# A minibinder for a Flavobacteriaceae BLUF domain protein

A tyrosine near the C-terminus marks one edge of the binding site on this target, a BLUF domain-containing protein from Flavobacteriaceae. Beside it, a helix and neighboring strands form a largely hydrophobic surface, which a 72-residue minibinder covers with its first and third helices. Every structure and outcome here is a computed prediction, not a laboratory measurement.

Target sequence: MLKAICYISTIKSKTSQEDLDNLSYFVSSKNNELDITGILIIQQGHFFQIMEGVQTKVETIFDKIKKDSRHSGLIKLLETKIDYRIFEDYESGNFSVIKDFSNLKKLRIYFNWIKEANILEVDELITLTNTFLNYNQRL

Starting binder sequence: MSLYEKFSELFLEFRKAGKPKSPEDLLEYFKKKGLPFKVDGKFYDAKTGEEVKPDDPMYLFFFLLFELFKSR

Here is the predicted structure of the unmutated complex.
């Protein structure tokens, strides 16, 4: 059975760019090893992540994420059974860490393509993601 | 239960809630839950009526919850 989990959290203060780069590499490598697809967005002091995969693997990694000292204030925004992976075709199915504008633009293009495919179950995850991105762009 | 666990439950409850029938229903839903509500682009505390500023540590979570509920 496939499961998706979406969460947001607050990055601990004084986290260096080197710490974030090391985290990015570790997260993408570990999730790919476990056949977990999705994204991690790192923007303006927050982590926003969507994870999709086999239920037991997703649940196990999420339990480790809850205990990770690099962030706090974790809120689970969505946890649901899924029939399809949203990110199967995003970046060839590799788990993506997104920290810059060009990769955010690619994500928005991908979401538009998925919405044109009329897949009903993706609307909440796309809405969550776009809401987070729009919050970080407001002034 | 921690504040963050309460918000996690509220987001999961969002999937069960029906679409608000009007802006007034949306406002009443948030007031009933004791959540900050949005008027004219600003959030206000449900009990005091004072503005919740964007530098509030919880502001992002109020923003996400309100926008997701509104978008249904």
């Amino acid at each position: 059975m496939l499961k998706a989990i979406c969460y947001i959290s607050t990055i601990k203060s004084k986290t260096s760019q080197e710490d974030l780069d090391n985290l990015s590499y570790f997260v993408s490598s570990k999730n790919n090893e476990l056949d977990i697809t999705g994204i991690l967005i790192i923007q303006q002091g927050h982590f926003f992540q969507i994870m999709e995969g086999v239920q037991t693997k997703v649940e196990t990694i999420f339990d480790k994420i809850k205990k990770d000292s690099r962030h706090s204030g974790l809120i689970k925004l969505l946890e649901t059974k899924i029939d399809y992976r949203i990110f199967e075709d995003y970046e060839s199915g590799n788990f993506s860490v997104i920290k810059d504008f060009s990769n955010l633009k690619k994500l928005r293009i991908y979401f538009n393509w998925i919405k044109e495919a009329n897949i009903l179950e993706v609307d909440e995850l796309i809405t969550l993601t776009n809401t987070f991105l729009n919050y970080n762009q407001r002034l | 239960m921690s504040l963050y666990e309460k918000f996690s439950e509220l987001f999961l409850e969002f999937r069960k809630a029906g679409k608000p029938k009007s802006p007034e229903d949306l406002l009443e839903y948030f007031k009933k839950k004791g959540l900050p509500f949005k008027v004219d682009g600003k959030f206000y505390d449900a009990k005091t009526g004072e503005e919740v500023k964007p530098d509030d540590p919880m502001y992002l979570f109020f923003f996400l919850l309100f926008e997701l509920f509104k978008s249904r």

Each trial applies a set of swaps to the working design, the best binder up to that point, and is judged against it.

## Helix 3 and the surface around target Y135

Trial 1 combines Y4W, F63Y and L64P. Binder Y4 rests on target G73 and I75, F63 on target T131 and Y135, and L64 on target I8, T131 and F132. When these swaps are modeled, the complex is destabilized, and they are dropped. No reliable pose emerges. Proline is the likeliest cause, since it would disrupt helix 3 and remove a central leucine, but the trial does not isolate it.

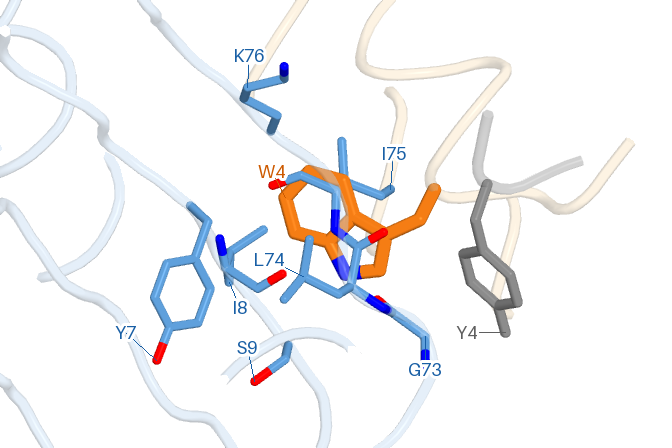
Y4W, overlaid on the earlier pose near target G73 and I75, with the old side chain gray, the new one orange and target residues blue. Each close-up shows one of several predicted models, with close polar atoms joined by dashes; the text goes by what most predictions agree on, which may be fewer bonds.

Trial 2 makes D56P and Y59H in helix 3. Binder D56 has no lasting contact, while Y59 lies against target Y135 and R138. The pair seems to help predicted binding greatly and enters the working design. H59 hydrogen-bonds to target Y135 and the L139 backbone, and P56 brushes target T10, H46 and Y135. Histidine offers a compact ring with polar atoms, and proline may steady the start of the helix; either could account for the gain.

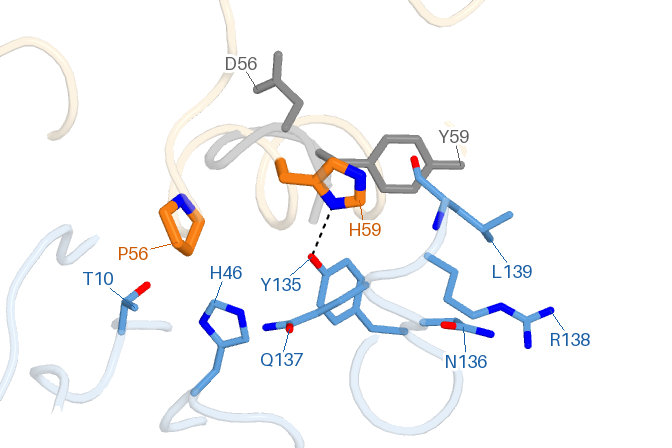
Y59H and D56P, with target T10, H46, Y135 and L139.

Trial 3 introduces F11I, L60Q and L64S. Binder F11 touches target L77 and L128, while L60 and L64 share target I8 and F132 and extend to its Y135 and T131, respectively. With these swaps, the binder is predicted to hold far more loosely, so none is kept. The model finds no convincing placement, probably because polar side chains replace the leucines over the hydrophobic center just as F11 loses its ring.

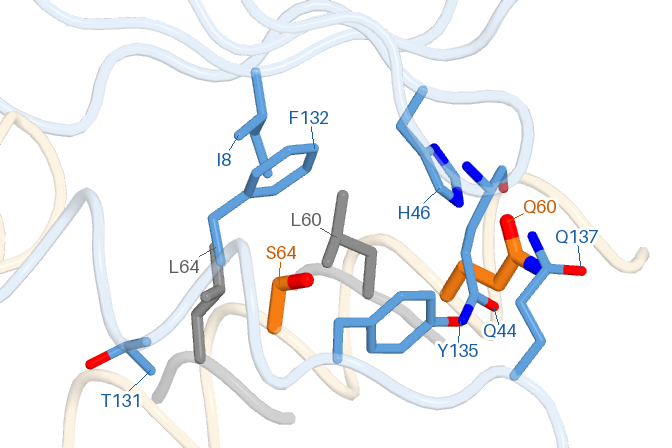
L64S and L60Q, overlaid on the earlier pose near target I8, H46 and F132.

## Helix 1, the target strand and neighboring positions

Trial 4 pairs F7W with F11L. Binder F7 covers target I75, and F11 covers target L77 and L128. The predicted verdict is a large impairment, and the working design stands. W7 reaches target L77 and hydrogen-bonds to its backbone, but L11 only grazes that residue, and binder L12 loses target K76. The new bond apparently cannot make up for poorer packing along the strand.

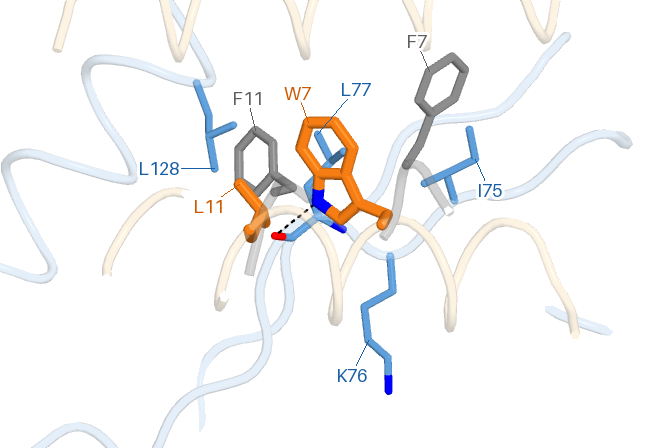
F7W and F11L, with the old binder overlaid on the new pose near target I75, L77 and L128.

Trial 5 tests L27A and F63Y. Binder L27, in helix 2, is away from the interface; F63 meets target T131, N134, Y135 and L139. In the model the complex is stabilized, and both swaps are carried forward. Y63 keeps its ring against target T131 and Y135 and adds hydrogen bonding to the backbone of those residues and N134. The hydroxyl plausibly suits the exposed backbone at this helix end, although A27 may contribute indirectly.

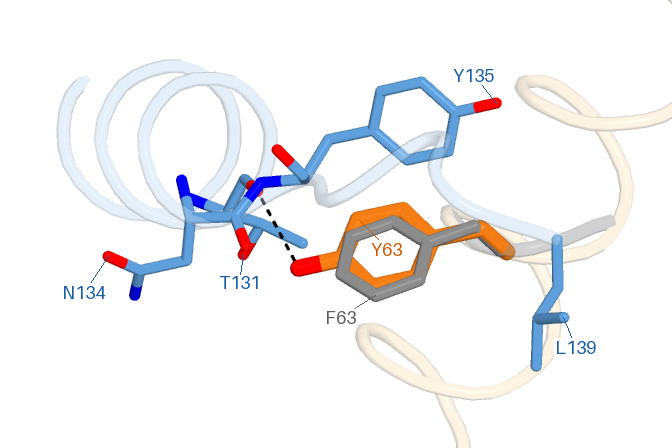
F63Y, with target T131, N134, Y135 and L139.

Trial 6 makes A17S, K53E and L65V, at binder positions that lack persistent target contact. The set seems not to matter for predicted binding and is left out. V65 skims target L77, which binder F61 and R15 now also reach, while F11 loses target L128. These gains and losses may simply cancel.

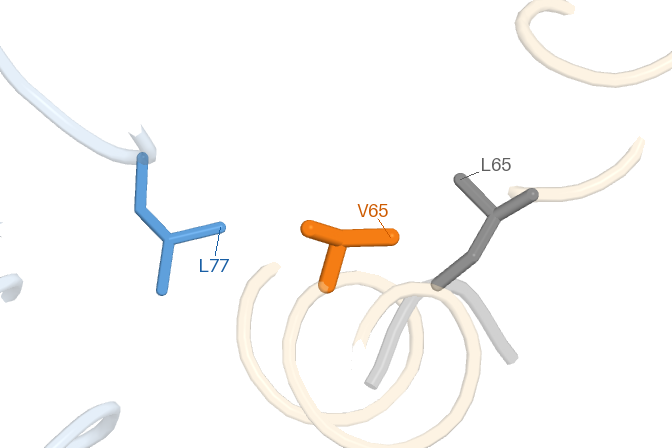
L65V, with target L77.

Trial 7 combines F7L and R15K. Binder F7 sits on target I75, and R15 forms a salt bridge with target E124. This variant is expected to bind more loosely and is set aside. L7 still touches target I75, and K15 keeps the bridge while adding a hydrogen bond to the target L77 backbone. Farther away, binder H59 loses target Y135. The local contacts do not explain the decline well.

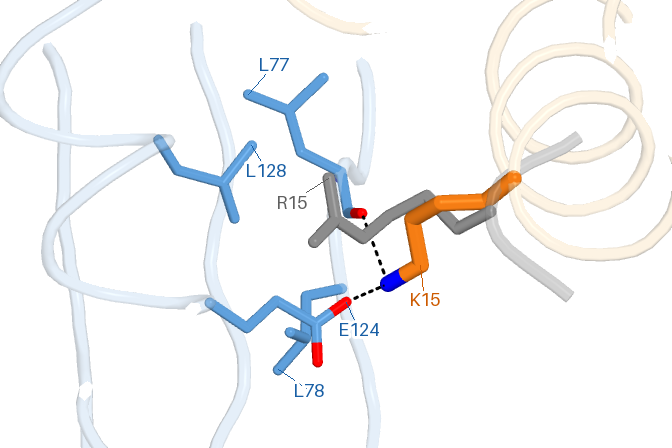
R15K, with target L77 and E124.

Trial 8 brings together L10V, R15K and L65V. Of the old binder residues, only R15 engages the target, at E124. The computed verdict is improvement, and all three join the working design. K15 again links target E124 and the L77 backbone; binder F61 gains target L77 and L68 gains target E124, though Y63 loses some hydrogen bonding. Lysine evidently can work here, which casts suspicion on F7L in trial 7. No one swap earns the credit, since L65V also appears in the neutral trial 6.

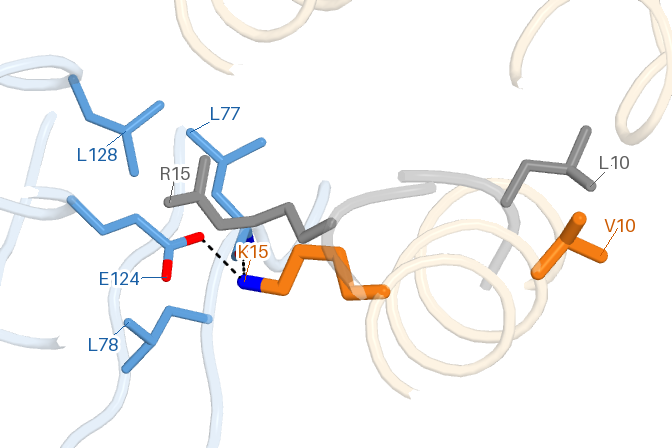
R15K and L10V, with target L77, L78, E124 and L128.

Trial 9 tries L3I and K53E, neither at a binder position that regularly meets the target. Modeling leaves the complex essentially unaffected, and the working design is unchanged. The new residues also stay clear, which probably explains why even a charge reversal passes unnoticed.

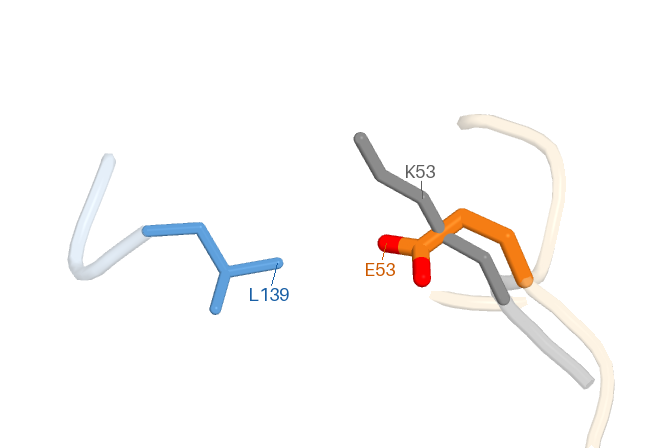
K53E, with target L139.

## The start of helix 3 and the central patch

Trial 10 makes S2N and P57S. Binder S2 is out of contact, while P57 leans on target T10 and G73. The swaps appear to make no real difference to predicted binding and are not retained. S57 hydrogen-bonds to target T10 and the G73 backbone. At an exposed edge, such bonds may do little more than replace bonds to water.

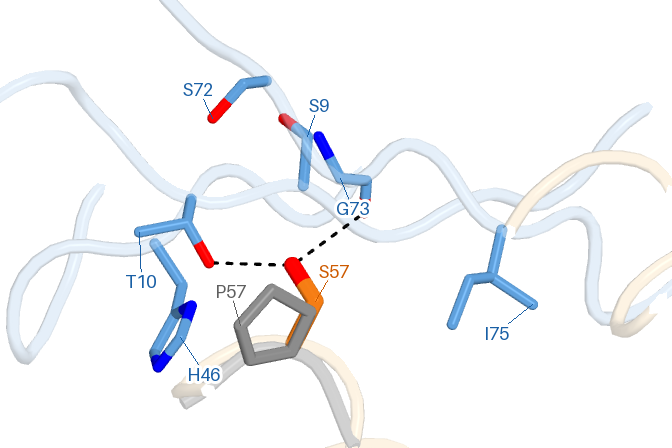
P57S, with target T10 and G73.

Trial 11 combines P36Y, P57S and F62L. Binder P57 contacts target T10 and G73; P36 and F62 have no regular target partner. The variant is predicted to bind much more loosely and is discarded. S57 makes the same bonds as in trial 10, but binder F7 loses target I75. Since that serine is tolerated there, P36Y or F62L more likely does the damage, perhaps by disturbing the binder's own fold.

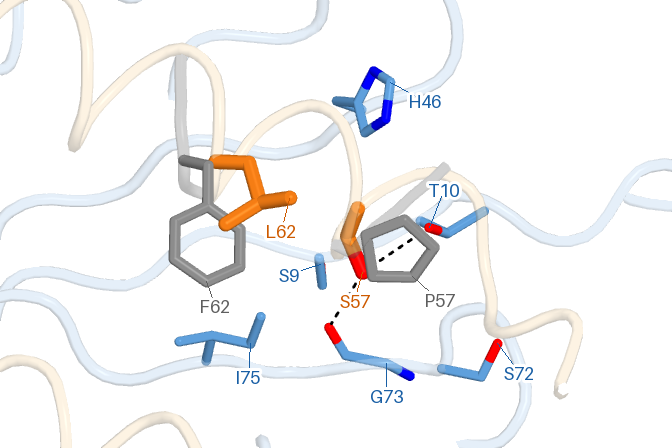
P57S and F62L, with target T10, H46 and G73.

Trial 12 introduces L12I, F61L and L64I. Binder L12 touches target K76 and L78, F61 touches target I75 and L77, and L64 touches target I8, T131 and F132. The prediction is impairment, so the working design remains. Each replacement gives up a target partner: I12 loses L78, L61 loses L77, and I64 loses F132. Shape seems to matter as well as hydrophobicity, with smaller or beta-branched side chains falling short.

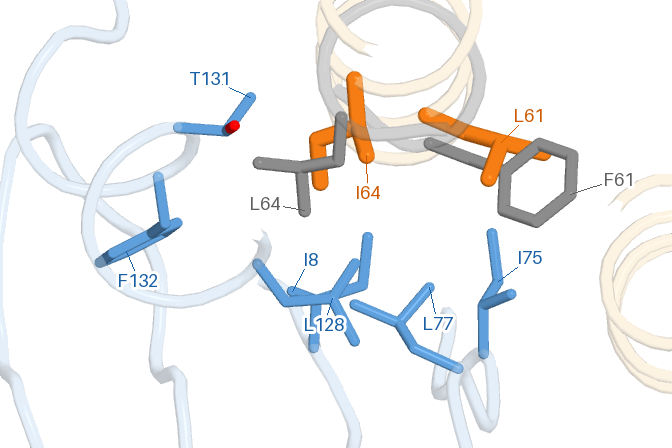
L64I and F61L, with target I8, I75, L77 and F132.

Trial 13 pairs P57F with H59Y. Binder P57 adjoins target T10 and G73, and H59 hydrogen-bonds to target Y135. The modeled complex is destabilized, and neither swap stays. F57 spreads across target I8, S9, H46 and I75, while Y59 touches target Y135 without the hydrogen bond. Losing that bond, or crowding the start of the helix, may outweigh the wider contact.

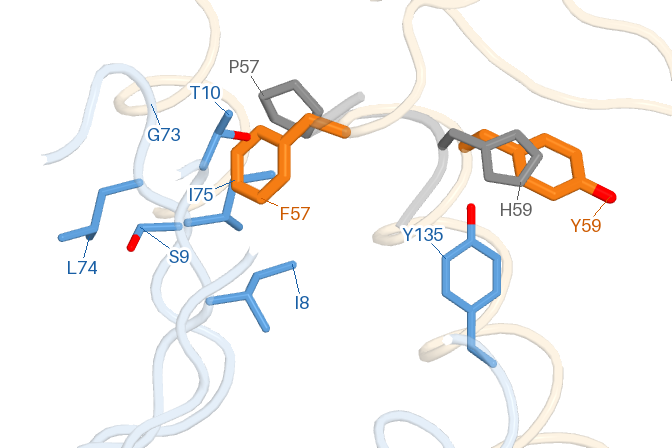
P57F and H59Y, with target I8, T10, G73 and Y135.

Trial 14 tests Y4F, F11I and P57Y. Binder Y4 lies on target G73 and I75, F11 on target L77, and P57 on target T10 and G73. The set seems to hurt predicted binding severely and is rejected. F4 keeps its contacts and Y57 hydrogen-bonds to the target backbone at I8, S9 and G73. However, I11 hardly reaches the strand, binder K15 loses its bond to target L77, and binder L60 loses target I8. The pattern at position 11 recalls trial 4, though the bulky Y57 may share responsibility.

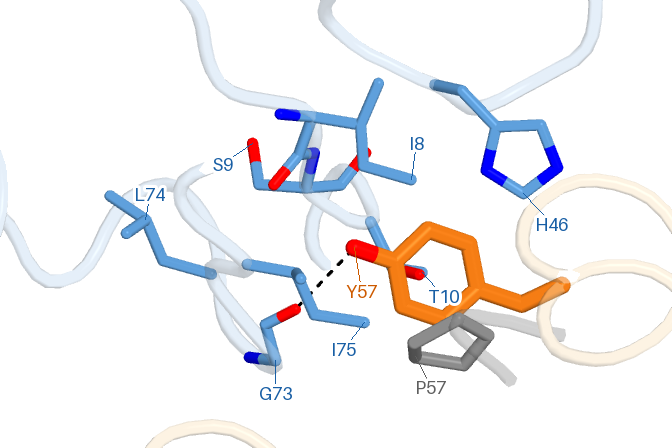
P57Y, with target I8, S9, H46 and G73.

## Along helix 1 and the rim of the site

Trial 15 makes E5K, L12P and Y63I. Binder E5 grazes target L74, L12 rests on target K76 and L78, and Y63 on target T131 and Y135. Far looser binding is predicted, and the swaps are dropped. K5 has no lasting contact, P12 only brushes target K76, and I63 loses target T131. The hydrogen bonds from binder K15 and H59 also disappear. A proline within helix 1 and the missing ring at 63 are both plausible causes.

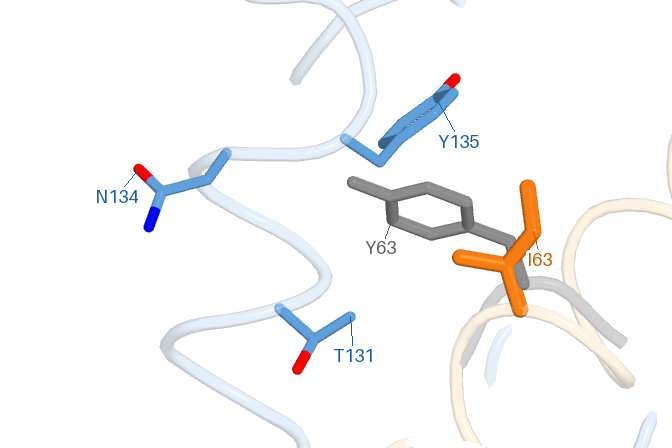
Y63I, with target T131, N134 and Y135.

Trial 16 combines E5D and P56Q. Binder E5 lightly touches target L74, as P56 does target T10, H46, Y135 and Q137. The computed verdict is no appreciable change, and the working design stands. D5 forms a salt bridge with target K66 and Q56 settles against target T10, both probably too exposed to add much. The tolerance for glutamine suggests that proline is not essential at 56.

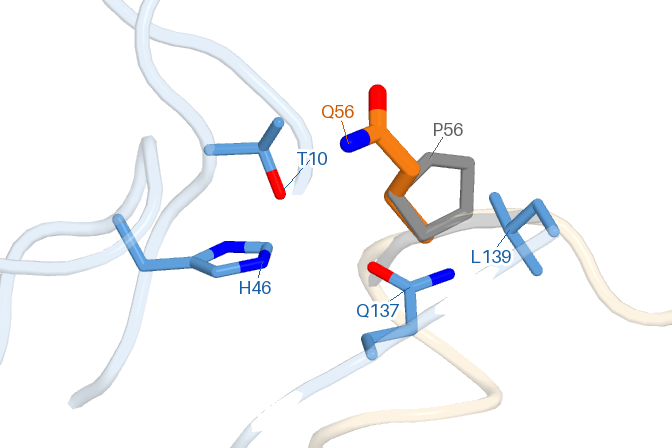
P56Q, with target T10, H46 and Q137.

Trial 17 introduces F11W, P57Q and E67Y. Binder F11 contacts target L77, P57 contacts target T10 and G73, and E67 contacts target T131. When modeled, these swaps destabilize the complex, so they are not carried forward. Y67 stays on target T131, and Q57 hydrogen-bonds to target T10, H46 and nearby backbone. W11 bonds to the target L77 backbone, while binder K15 loses its own bond there. The larger side chains may fit less comfortably, but the contacts identify no clear cause.

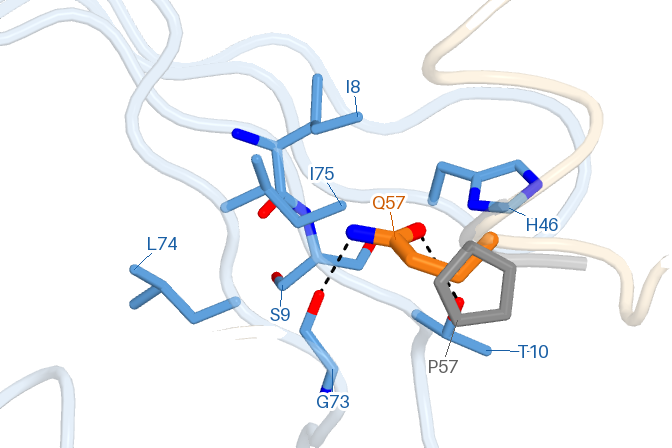
P57Q, with target I8, T10, H46 and G73.

Trial 18 makes E5P and L12P in helix 1. Binder E5 skims target L74, and L12 lies against target K76 and L78. The pair appears to harm predicted binding greatly and is discarded. The pose shifts: P5 moves to target L78 and T80, P12 moves to target L77, and binder Y4 and F7 leave target I75. Proline cannot donate a helical backbone hydrogen bond, so distortion of helix 1 is the likely reason.

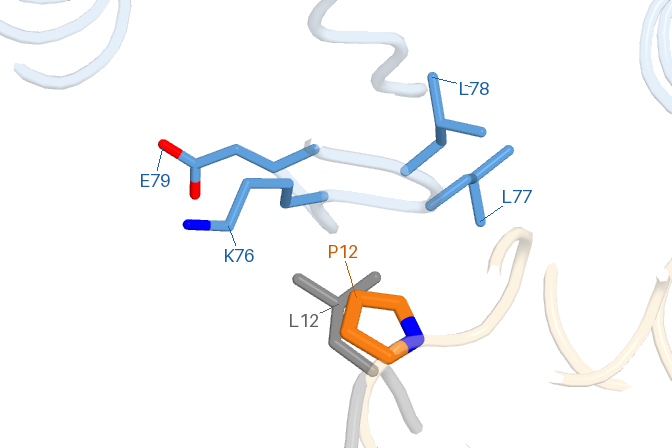
L12P, with target K76, L77 and L78.

## What the target wants

The best design overall comes from trial 8 and carries L10V, R15K, L27A, D56P, Y59H, F63Y and L65V. It has a confidently predicted interface and is expected to bind far better than the start.

Final binder sequence: MSLYEKFSEVFLEFKKAGKPKSPEDLAEYFKKKGLPFKVDGKFYDAKTGEEVKPDPPMHLFFYLVFELFKSR

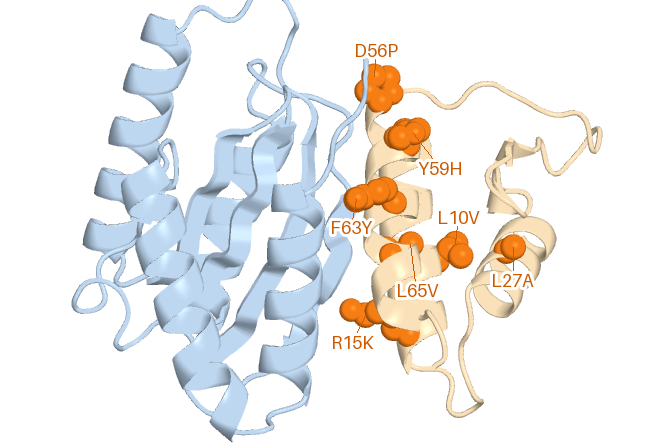
The whole final complex, with the target pale blue, the binder pale orange and side chains that differ from the start as orange spheres.

The predictions favor a well-fitted hydrophobic center, with binder L60 and L64 over target I8 and F132, and binder L68 over target T127 and L128. Along the strand, they favor aromatic residues at binder positions 4, 7, 11 and 61 to cover target I75 and L77, with binder L12 beside target K76 and L78. Phenylalanine looks best at 11, although its replacements are all tested alongside other swaps.

At the edges, the favored polar contacts are binder S8 to the target K76 backbone, binder K15 to target E124 and the L77 backbone, and binder H59 to target Y135, with Y63 alongside. Position 57 appears to suit a small residue such as proline or serine, since every variant with a larger one fares worse despite broader contact.

The predictions argue against prolines inside the contact helices and against polar or beta-branched replacements for the central leucines. They also counsel care with binder P36 and F62, which may support the interface without touching the target.